# Mutating a nanobody against a UPF0033 domain

## The target and its site

The target is a UPF0033 domain-containing protein from Actinomycetota, of which the sequence here may be a single domain. Its site consists mainly of helical surface, bordered by strands and a loop. Every effect on binding described here is a computational judgment, drawn from how a model rates the interface in a predicted structure, and neither structures nor outcomes are measured.

Target sequence: MSVLDCRGQRCPLPVIALARRLPEVEVGEVVRVLADDPAAANDIPAWCRMRGQEYLGATEVDGSPAFDVRRVS

Starting nanobody: DVQLVESGGGLVQPGGSLRLSCAYSGSISSIPLMDWYRQAPGKERELVAGIFRFSGYGADSTNYADSVKGRFTISRDSAKNTVYLQMNSLKPEDTAVYYCNAERYGLYTTYDYWGQGTQVTVSS

Modelled complex:
Amino acid sequence: MSVLDCRGQRCPLPVIALARRLPEVEVGEVVRVLADDPAAANDIPAWCRMRGQEYLGATEVDGSPAFDVRRVS
Amino acid sequence: DVQLVESGGGLVQPGGSLRLSCAYSGSISSIPLMDWYRQAPGKERELVAGIFRFSGYGADSTNYADSVKGRFTISRDSAKNTVYLQMNSLKPEDTAVYYCNAERYGLYTTYDYWGQGTQVTVSS
């Protein structure tokens, strides 16, 4: 699992960081994005759907939202 | 509480054009991902085009199925809560029921809405 810490960043910055990181991991690996901008809950799943990647859902890490994305291509 | 109404379908000759509209109503507190899908008889529903505005981004992001690139254009008029699909250079293979879809995401929830569809028939 690769962790991408975007806490304190406003959208679209977490999505941009995710788009840059995801090609760097192996297909089948998970990137966990930490982001506290409320818009990330809408933007990250939408990005996954538009790019054909797998959105695994949200969880909480140290009181901050975390978004899990699996590279599928 | 969200309703989607498609319009603009019809019968058109090969090479012709149509513009589909999808008007949506209800809560608009977050920007939905708006898509057009189509389903031909005996086939699975397929994504045609999608449009989304990422928070803080200066323009809409769009994507298209390979089979429609260069011929179809998706666009949005946010003031009218309407999404359009401009379909040019229509082919018999484009014959299908076209559906508008909206998705919004909460932290643990997905909200998914579909219209009833509009028929597009491309025939001589």
């Amino acid at each position: 699992m690769s962790v991408l810490d975007c806490r304190g960043q406003r959208c679209p910055l977490p999505v941009i960081a995710l788009a840059r990181r995801l090609p760097e991991v192996e297909v089948g690996e998970v990137v966990r994005v930490l982001a506290d901008d409320p818009a990330a809950a809408n933007d990250i799943p939408a990005w996954c759907r538009m790019r054909g990647q797998e959105y695994l859902g949200a969880t909480e890490v140290d009181g901050s939202p975390a978004f899990d994305v699996r590279r599928v291509s | 509480d969200v309703q989607l109404v498609e319009s603009g379908g019809g019968l058109v000759q090969p090479g012709g054009s149509l513009r589909l509209s999808c008007a949506y109503s209800g809560s608009i507190s977050s920007i939905p991902l708006m898509d057009w899908y189509r389903q031909a008889p005996g086939k699975e529903r397929e994504l045609v085009a999608g449009i989304f505005r990422f928070s803080g981004y200066g323009a809409d992001s769009t994507n298209y199925a390979d089979s429609v690139k260069g011929r179809f254009t998706i666009s949005r008029d946010s003031a009218k809560n309407t999404v359009y699909l401009q379909m040019n250079s229509l082919k018999p293979e484009d014959t299908a029921v076209y559906y508008c879809n909206a998705e919004r995401y909460g932290l643990y929830t997905t909200y998914d809405y579909w219209g009833q569809g509009t028929q597009v028939t491309v025939s001589s």

Residues are numbered sequentially along each chain, without an antibody numbering scheme. The target's helices contribute Val15, Ala39, Ala41, Asn42, Asp43, Pro45, Ala46, Trp47, Arg49 and Met50. Its strands add Tyr55, Ala58, Thr59, Pro65 and Phe67, and the loop adds Cys11 and Pro12.

All mutations are in the binder. Each round modifies the baseline, the best design so far, and is compared with it.

## Round 1: D35Y

D35Y comes out behind in the prediction. The binder's Asp35, in CDR1, forms a salt bridge with target Arg49, whereas tyrosine only rests against that arginine. A neutral ring is probably a poor substitute for the complementary charge, and the baseline keeps aspartate.

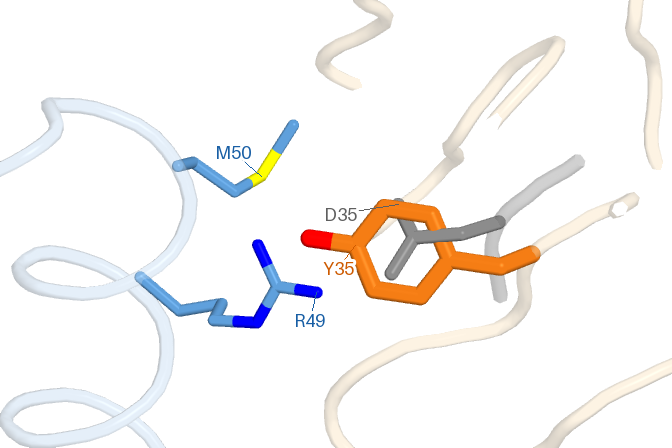
D35Y near target Arg49 and Met50, with the old side chain in gray, the new one in orange and target residues in blue. Here and below, any dashes link polar atoms that lie close in one sampled model; the text follows the consensus of the predictions, so the two can differ.

## Round 2: L33W

L33W is computed to be strongly unfavorable. Leu33 of CDR1 lies against target Arg49 and Met50, but with tryptophan the model finds no reliable binding arrangement. The much larger indole may not fit where leucine does.

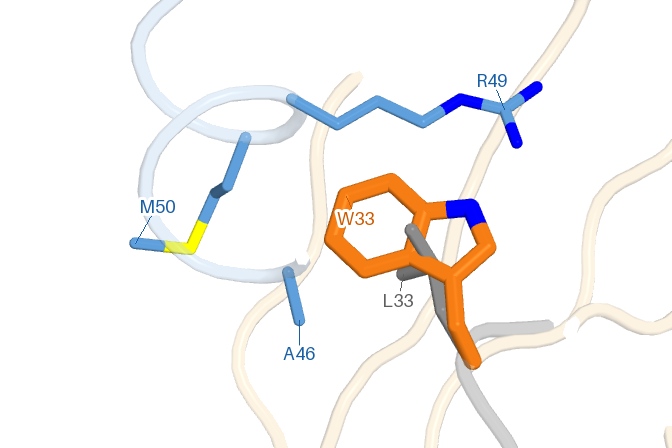
L33W beside target Ala46, Arg49 and Met50.

## Round 3: S55I and Y108W

Together, S55I and Y108W fall far behind in the prediction. In the baseline, CDR2 Ser55 makes a backbone hydrogen bond with target Asp43, and CDR3 Tyr108 contacts target Ala58. The variant cannot be placed with confidence. Both substitutions add bulk, and either could be responsible.

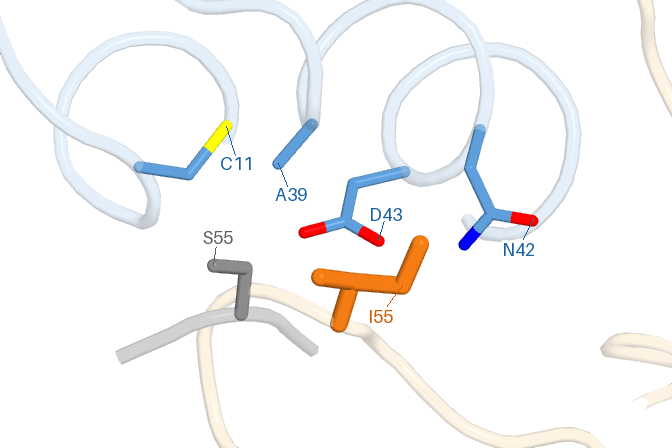
S55I with target Cys11, Ala39, Asn42 and Asp43.

## Round 4: G56S and L107I

The pairing of G56S and L107I is computed to be highly unfavorable. CDR2 position 56 only grazes target Cys11 and Pro12, with serine also brushing Asp43. In CDR3, Leu107 lies on target Ala58 and Phe67, whereas isoleucine meets Pro65 instead.

Binder Tyr108 gains target Thr59, but binder Ile31 loses its hydrogen bond with Asn42, Phe52 leaves Asp43, and Phe54 leaves Val15. These scattered losses suggest that the whole binder shifts.

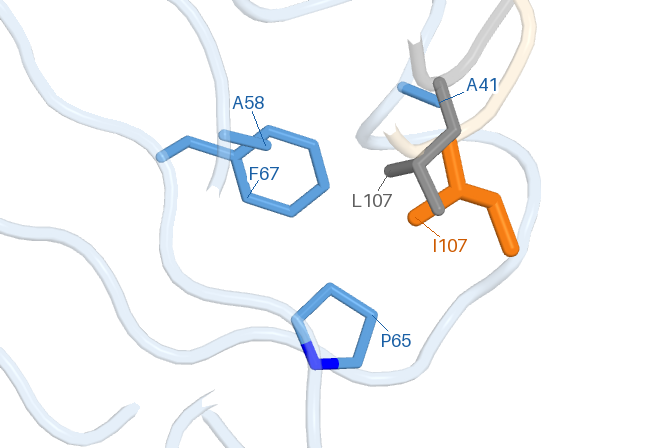
L107I among target Ala41, Ala58, Pro65 and Phe67.

## Round 5: L33E and L107I

L33E with L107I comes out far behind in the prediction. The binder's leucines normally cover separate patches of the target, Arg49 and Met50 for Leu33 and Ala58 and Phe67 for Leu107. Adding charge at one and moving the side-chain branch at the other leaves no dependable model of the complex, so the individual effects are unknown.

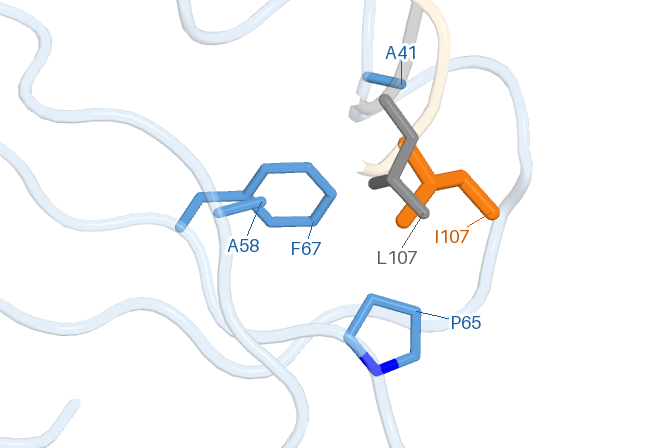
L107I with target Ala41, Ala58, Pro65 and Phe67.

## Round 6: Y105K and Y108L

The CDR3 mutations Y105K and Y108L are computed to be unfavorable. Binder Tyr105 lies across target Asn42, Pro45 and Ala46. Lysine keeps the backbone hydrogen bond with Asn42, but its packing is against target Pro45 and Tyr55. Leu108 has no persistent contact, and binder Leu107 also loses Ala58.

New contacts from binder Phe52 to Asn42, Ser61 to Met50 and Asn63 to Arg49, the last a hydrogen bond, evidently do not compensate. The broad tyrosine rings may cover this surface better.

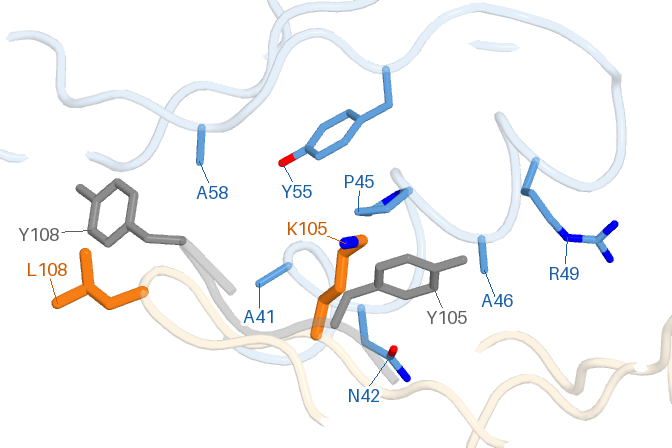
Y105K and Y108L near target Asn42, Pro45, Ala46, Tyr55 and Ala58.

## Round 7: S30N and L107R

The prediction puts S30N with L107R far behind. CDR1 Ser30 has only a glancing contact with target Asn42, which asparagine does not sustain. Arg107 gives up leucine's packing on target Ala58 and Phe67 and merely skims Ala58, Glu60 and Pro65. Lost nonpolar packing is the likelier cause, although neither mutation is tested alone.

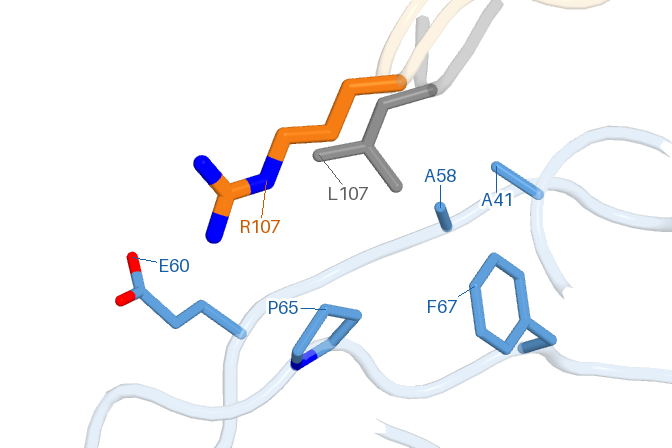
L107R near target Ala58, Glu60, Pro65 and Phe67.

## Round 8: S55K

On its own, S55K is computed to be strongly unfavorable. Lysine might seem a natural partner for target Asp43, yet it only brushes that residue, along with Cys11, Pro12 and Ala39. The backbone hydrogen bond with Asp43 disappears, as does the one between binder Ile31 and target Asn42. A long side chain may hold the loop away from the helix.

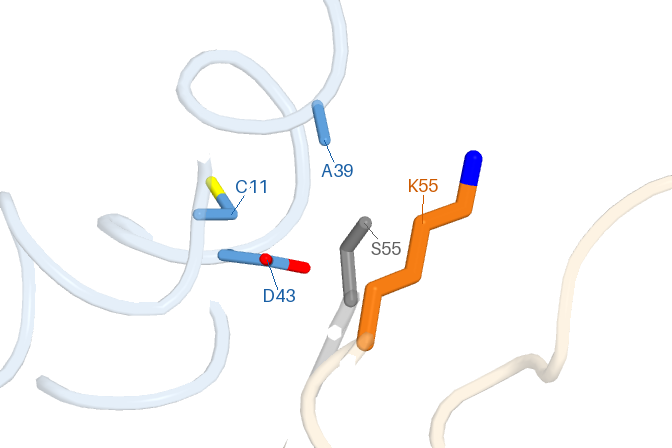
S55K beside target Cys11, Ala39 and Asp43.

## Round 9: I31S

I31S comes out ahead in the prediction and enters the baseline. Serine at this CDR1 position makes the same backbone hydrogen bond with target Asn42 as isoleucine, so the contacts do not explain the gain. A small polar residue may simply suit a position where isoleucine has no evident packing role on the target.

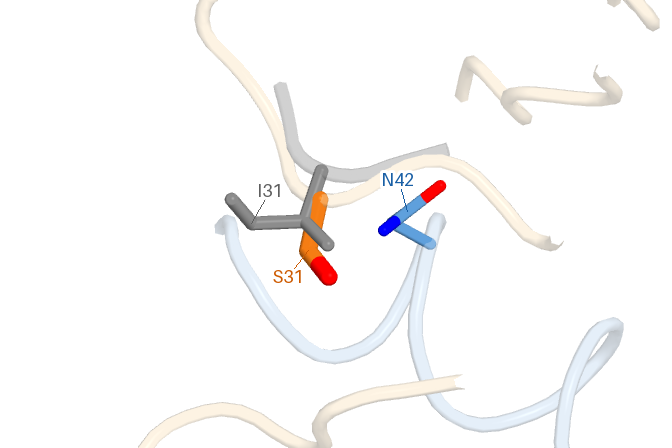
I31S next to target Asn42.

## Round 10: I51V and G106N

Combining I51V with G106N is computed to be very unfavorable. CDR2 Ile51 and CDR3 Gly106 make only marginal contact with target Met50 and Ala41, respectively, yet the variant has no credible modelled placement. Loop shape could be at issue, since glycine permits backbone angles that are difficult for most residues.

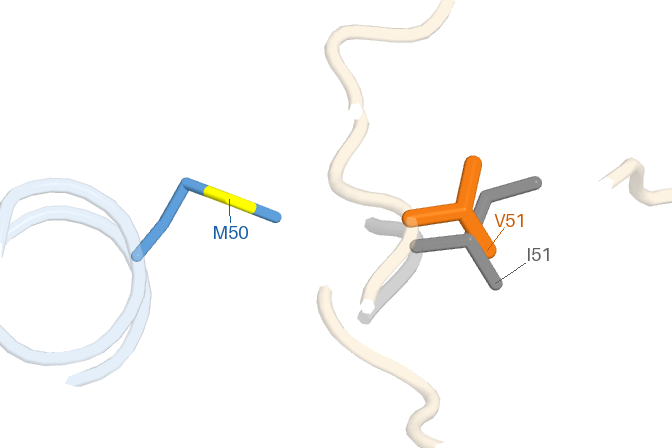
I51V near target Met50.

## Round 11: F54Y and E103V

F54Y with E103V is computed to be favorable, and both are carried forward. In CDR2, Tyr54 preserves phenylalanine's packing against target Val15, Asp43 and Trp47 while adding a hydroxyl. CDR3 Glu103, which forms a salt bridge with target Arg49 in the starting design, scarcely reaches it in this baseline, so valine gives up little by making no lasting contact. Binder Leu33 also gains target Ala46. The benefit cannot be assigned to either mutation alone.

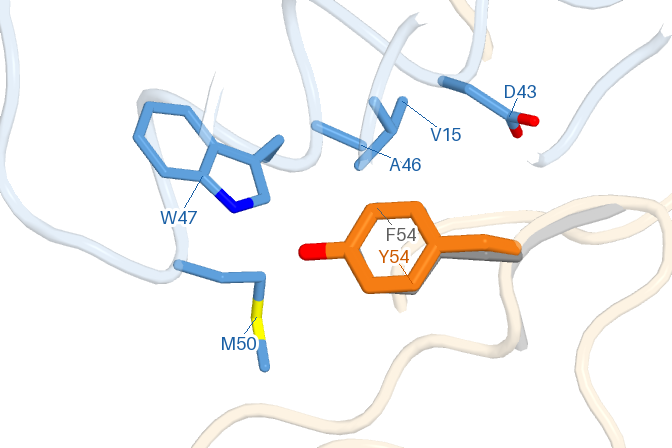
F54Y among target Val15, Asp43, Ala46, Trp47 and Met50.

## Round 12: S55D and G56I

S55D and G56I together trail far behind in the prediction. They replace the serine bonded to target Asp43 and the glycine at the edge of target Cys11 and Pro12, and no trustworthy complex results. Repulsion between the aspartates is plausible, as is crowding by isoleucine.

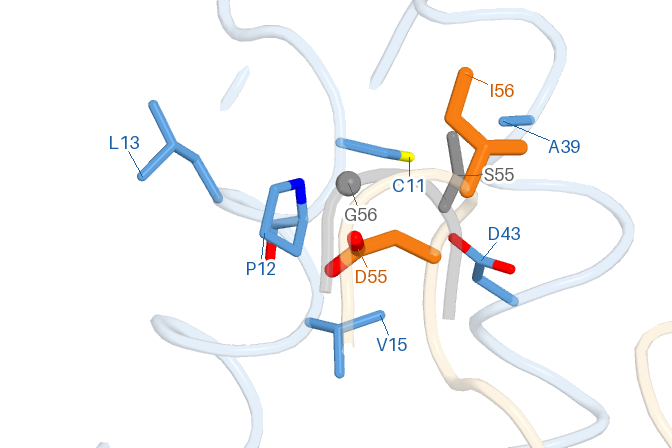
S55D and G56I, laid onto the earlier design's pose, near target Cys11, Pro12, Ala39 and Asp43.

## Round 13: L33E and Y105H

A large setback is computed for L33E with Y105H. Binder Glu33 forms a salt bridge with target Arg49 and still touches Ala46, but loses leucine's contact with Met50. His105 retains its interactions with target Asn42 and Pro45 but no longer covers Ala46.

Binder Tyr54 gains Ala46 and loses Val15, while Phe52 leaves Met50 and Tyr57 leaves target Ile16. The added salt bridge apparently cannot offset so much lost nonpolar contact.

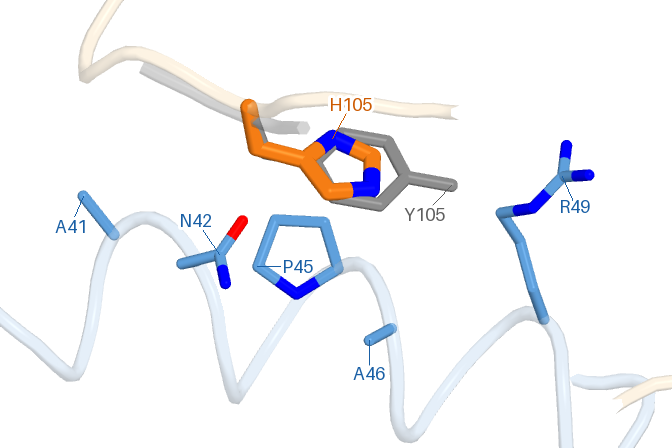
Y105H with target Asn42, Pro45, Ala46 and Arg49.

## Round 14: L33K and S55R

The variant carrying L33K and S55R comes out far behind in the prediction. Its placement is too uncertain to show what becomes of Leu33's packing or Ser55's hydrogen bond. Lysine would bring a like charge near target Arg49, and arginine may be too large beside target Asp43.

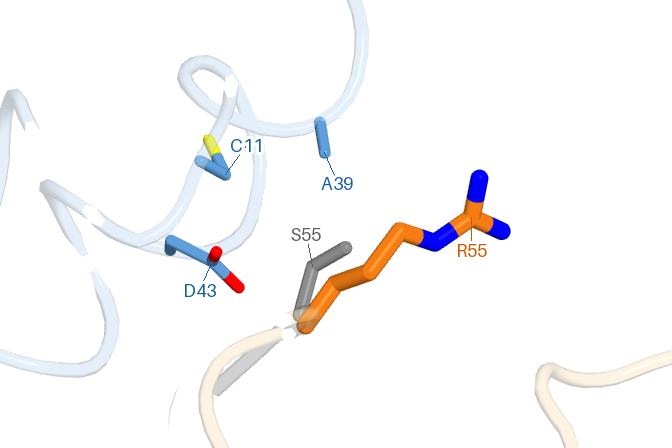
S55R, laid onto the earlier design's pose, with target Cys11, Ala39 and Asp43.

## Round 15: S55L

S55L is computed to be highly unfavorable. Leucine trades the backbone hydrogen bond with target Asp43 for packing against Ala39, and binder Tyr57 loses target Ile16. Because neutral leucine fares as poorly as lysine, size seems a better explanation than charge.

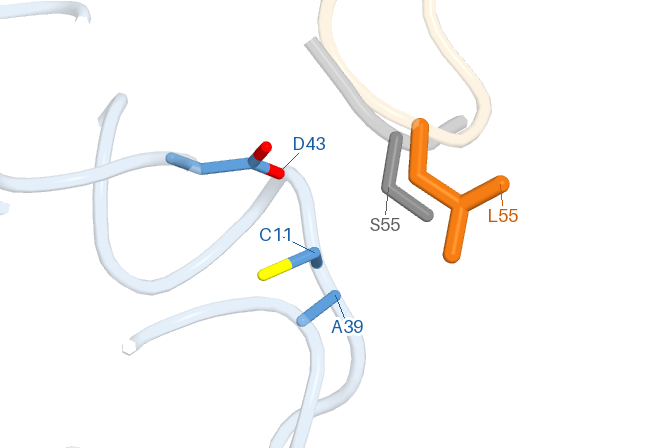
S55L beside target Cys11, Ala39 and Asp43.

## Round 16: S55I and Y105R

In the prediction, S55I with Y105R lands far behind. The mutations alter binder residues that hydrogen-bond with target Asp43 and Asn42 and remove the ring lying on Pro45 and Ala46. No convincing pose emerges. Bulk at position 55 could suffice to explain this, leaving arginine's own effect unresolved.

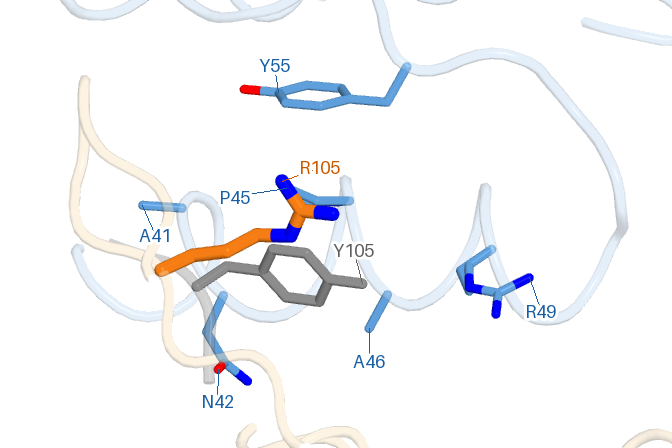
Y105R near target Asn42, Pro45, Ala46 and Tyr55.

## Round 17: S55A

S55A comes out about level in the prediction, and the baseline retains serine. Alanine preserves the backbone hydrogen bond with target Asp43. The hydroxyl therefore appears dispensable, and the position seems to need a residue small enough to let the loop approach the helix.

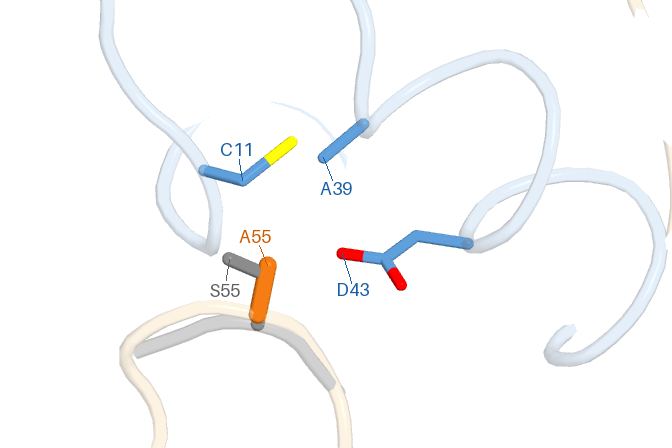
S55A with target Cys11, Ala39 and Asp43.

## Round 18: Y57S

Y57S is computed to be roughly neutral and is not adopted. CDR2 Tyr57 rests on target Pro12 and Ile16, whereas serine makes no stable contact, and binder Leu33 loses target Ala46 as well. These contacts seem to contribute little.

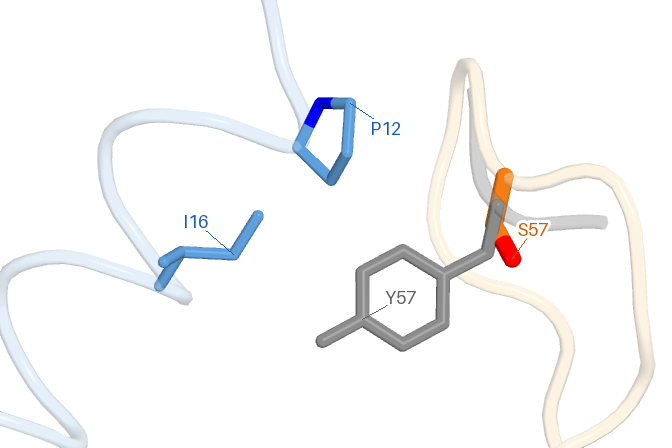
Y57S near target Pro12 and Ile16.

## Round 19: Y57S and D112S

Y57S with D112S comes out ahead in the prediction, and both join the baseline. The binder again loses Tyr57's contacts with target Pro12 and Ile16 and Leu33's with Ala46. CDR3 position 112 has no consistent target contact as either residue. Since Y57S alone is neutral, the gain points to D112S or to the combination, though the contacts offer no mechanism.

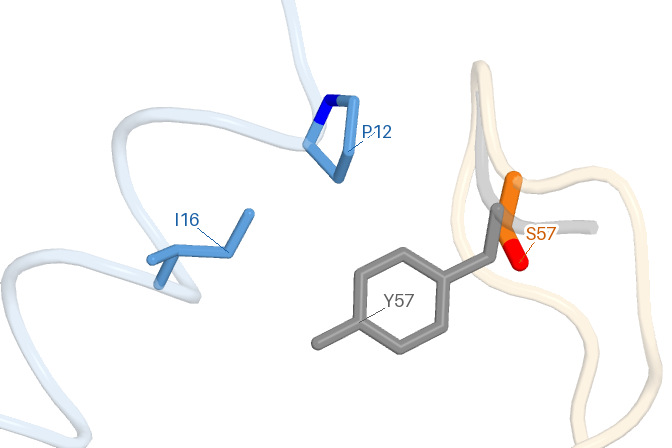
Y57S with target Pro12 and Ile16.

## The final design

The best design is that of round 19, carrying I31S, F54Y, Y57S, E103V and D112S. It comes out far ahead of the start in the prediction, and its interface is modelled with confidence.

Final nanobody: DVQLVESGGGLVQPGGSLRLSCAYSGSISSSPLMDWYRQAPGKERELVAGIFRYSGSGADSTNYADSVKGRFTISRDSAKNTVYLQMNSLKPEDTAVYYCNAVRYGLYTTYSYWGQGTQVTVSS

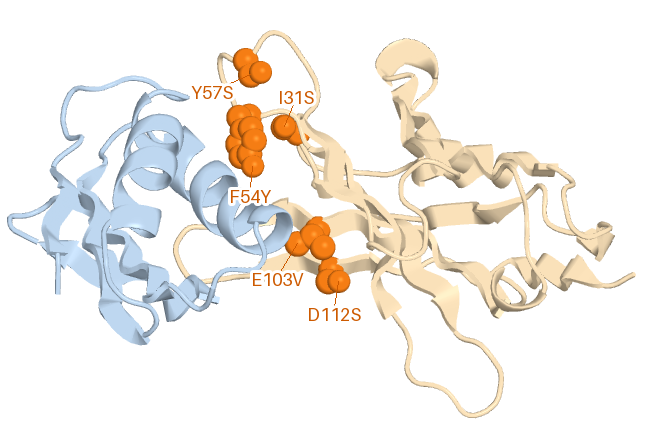
The whole final complex, with the target in pale blue, the binder in pale orange and side chains that differ from the start as orange spheres.

## What the target wants from a binder

The predictions favor a binder that fits closely around the target's helical surface from Asn42 to Met50. Binder positions 31, 55 and 105 make backbone hydrogen bonds with target Asn42 and Asp43. Serine is preferred to isoleucine at 31, and 55 needs to stay small, as serine or alanine. Target Arg49 is best met by the negative charge of binder Asp35, with Leu33 against Arg49 and Met50, supported by framework Leu47 and Asn63.

Aromatic binder residues supply much of the remaining cover: Phe52 on the helix, Tyr54 on target Val15, Asp43 and Trp47, and Tyr105 on Pro45 and Ala46. Binder Leu107 fits the nonpolar patch of target Ala41, Ala58 and Phe67, with Tyr108 alongside. Binder positions 57, 103 and 112 need no steady target contact.

The clearest changes to avoid are bulk at binder positions 33 and 55 and loss of the charge at 35. The predictions also disfavor charge at 33 and replacement of Gly56, Tyr105, Gly106, Leu107 or Tyr108, although that evidence comes only from paired mutations.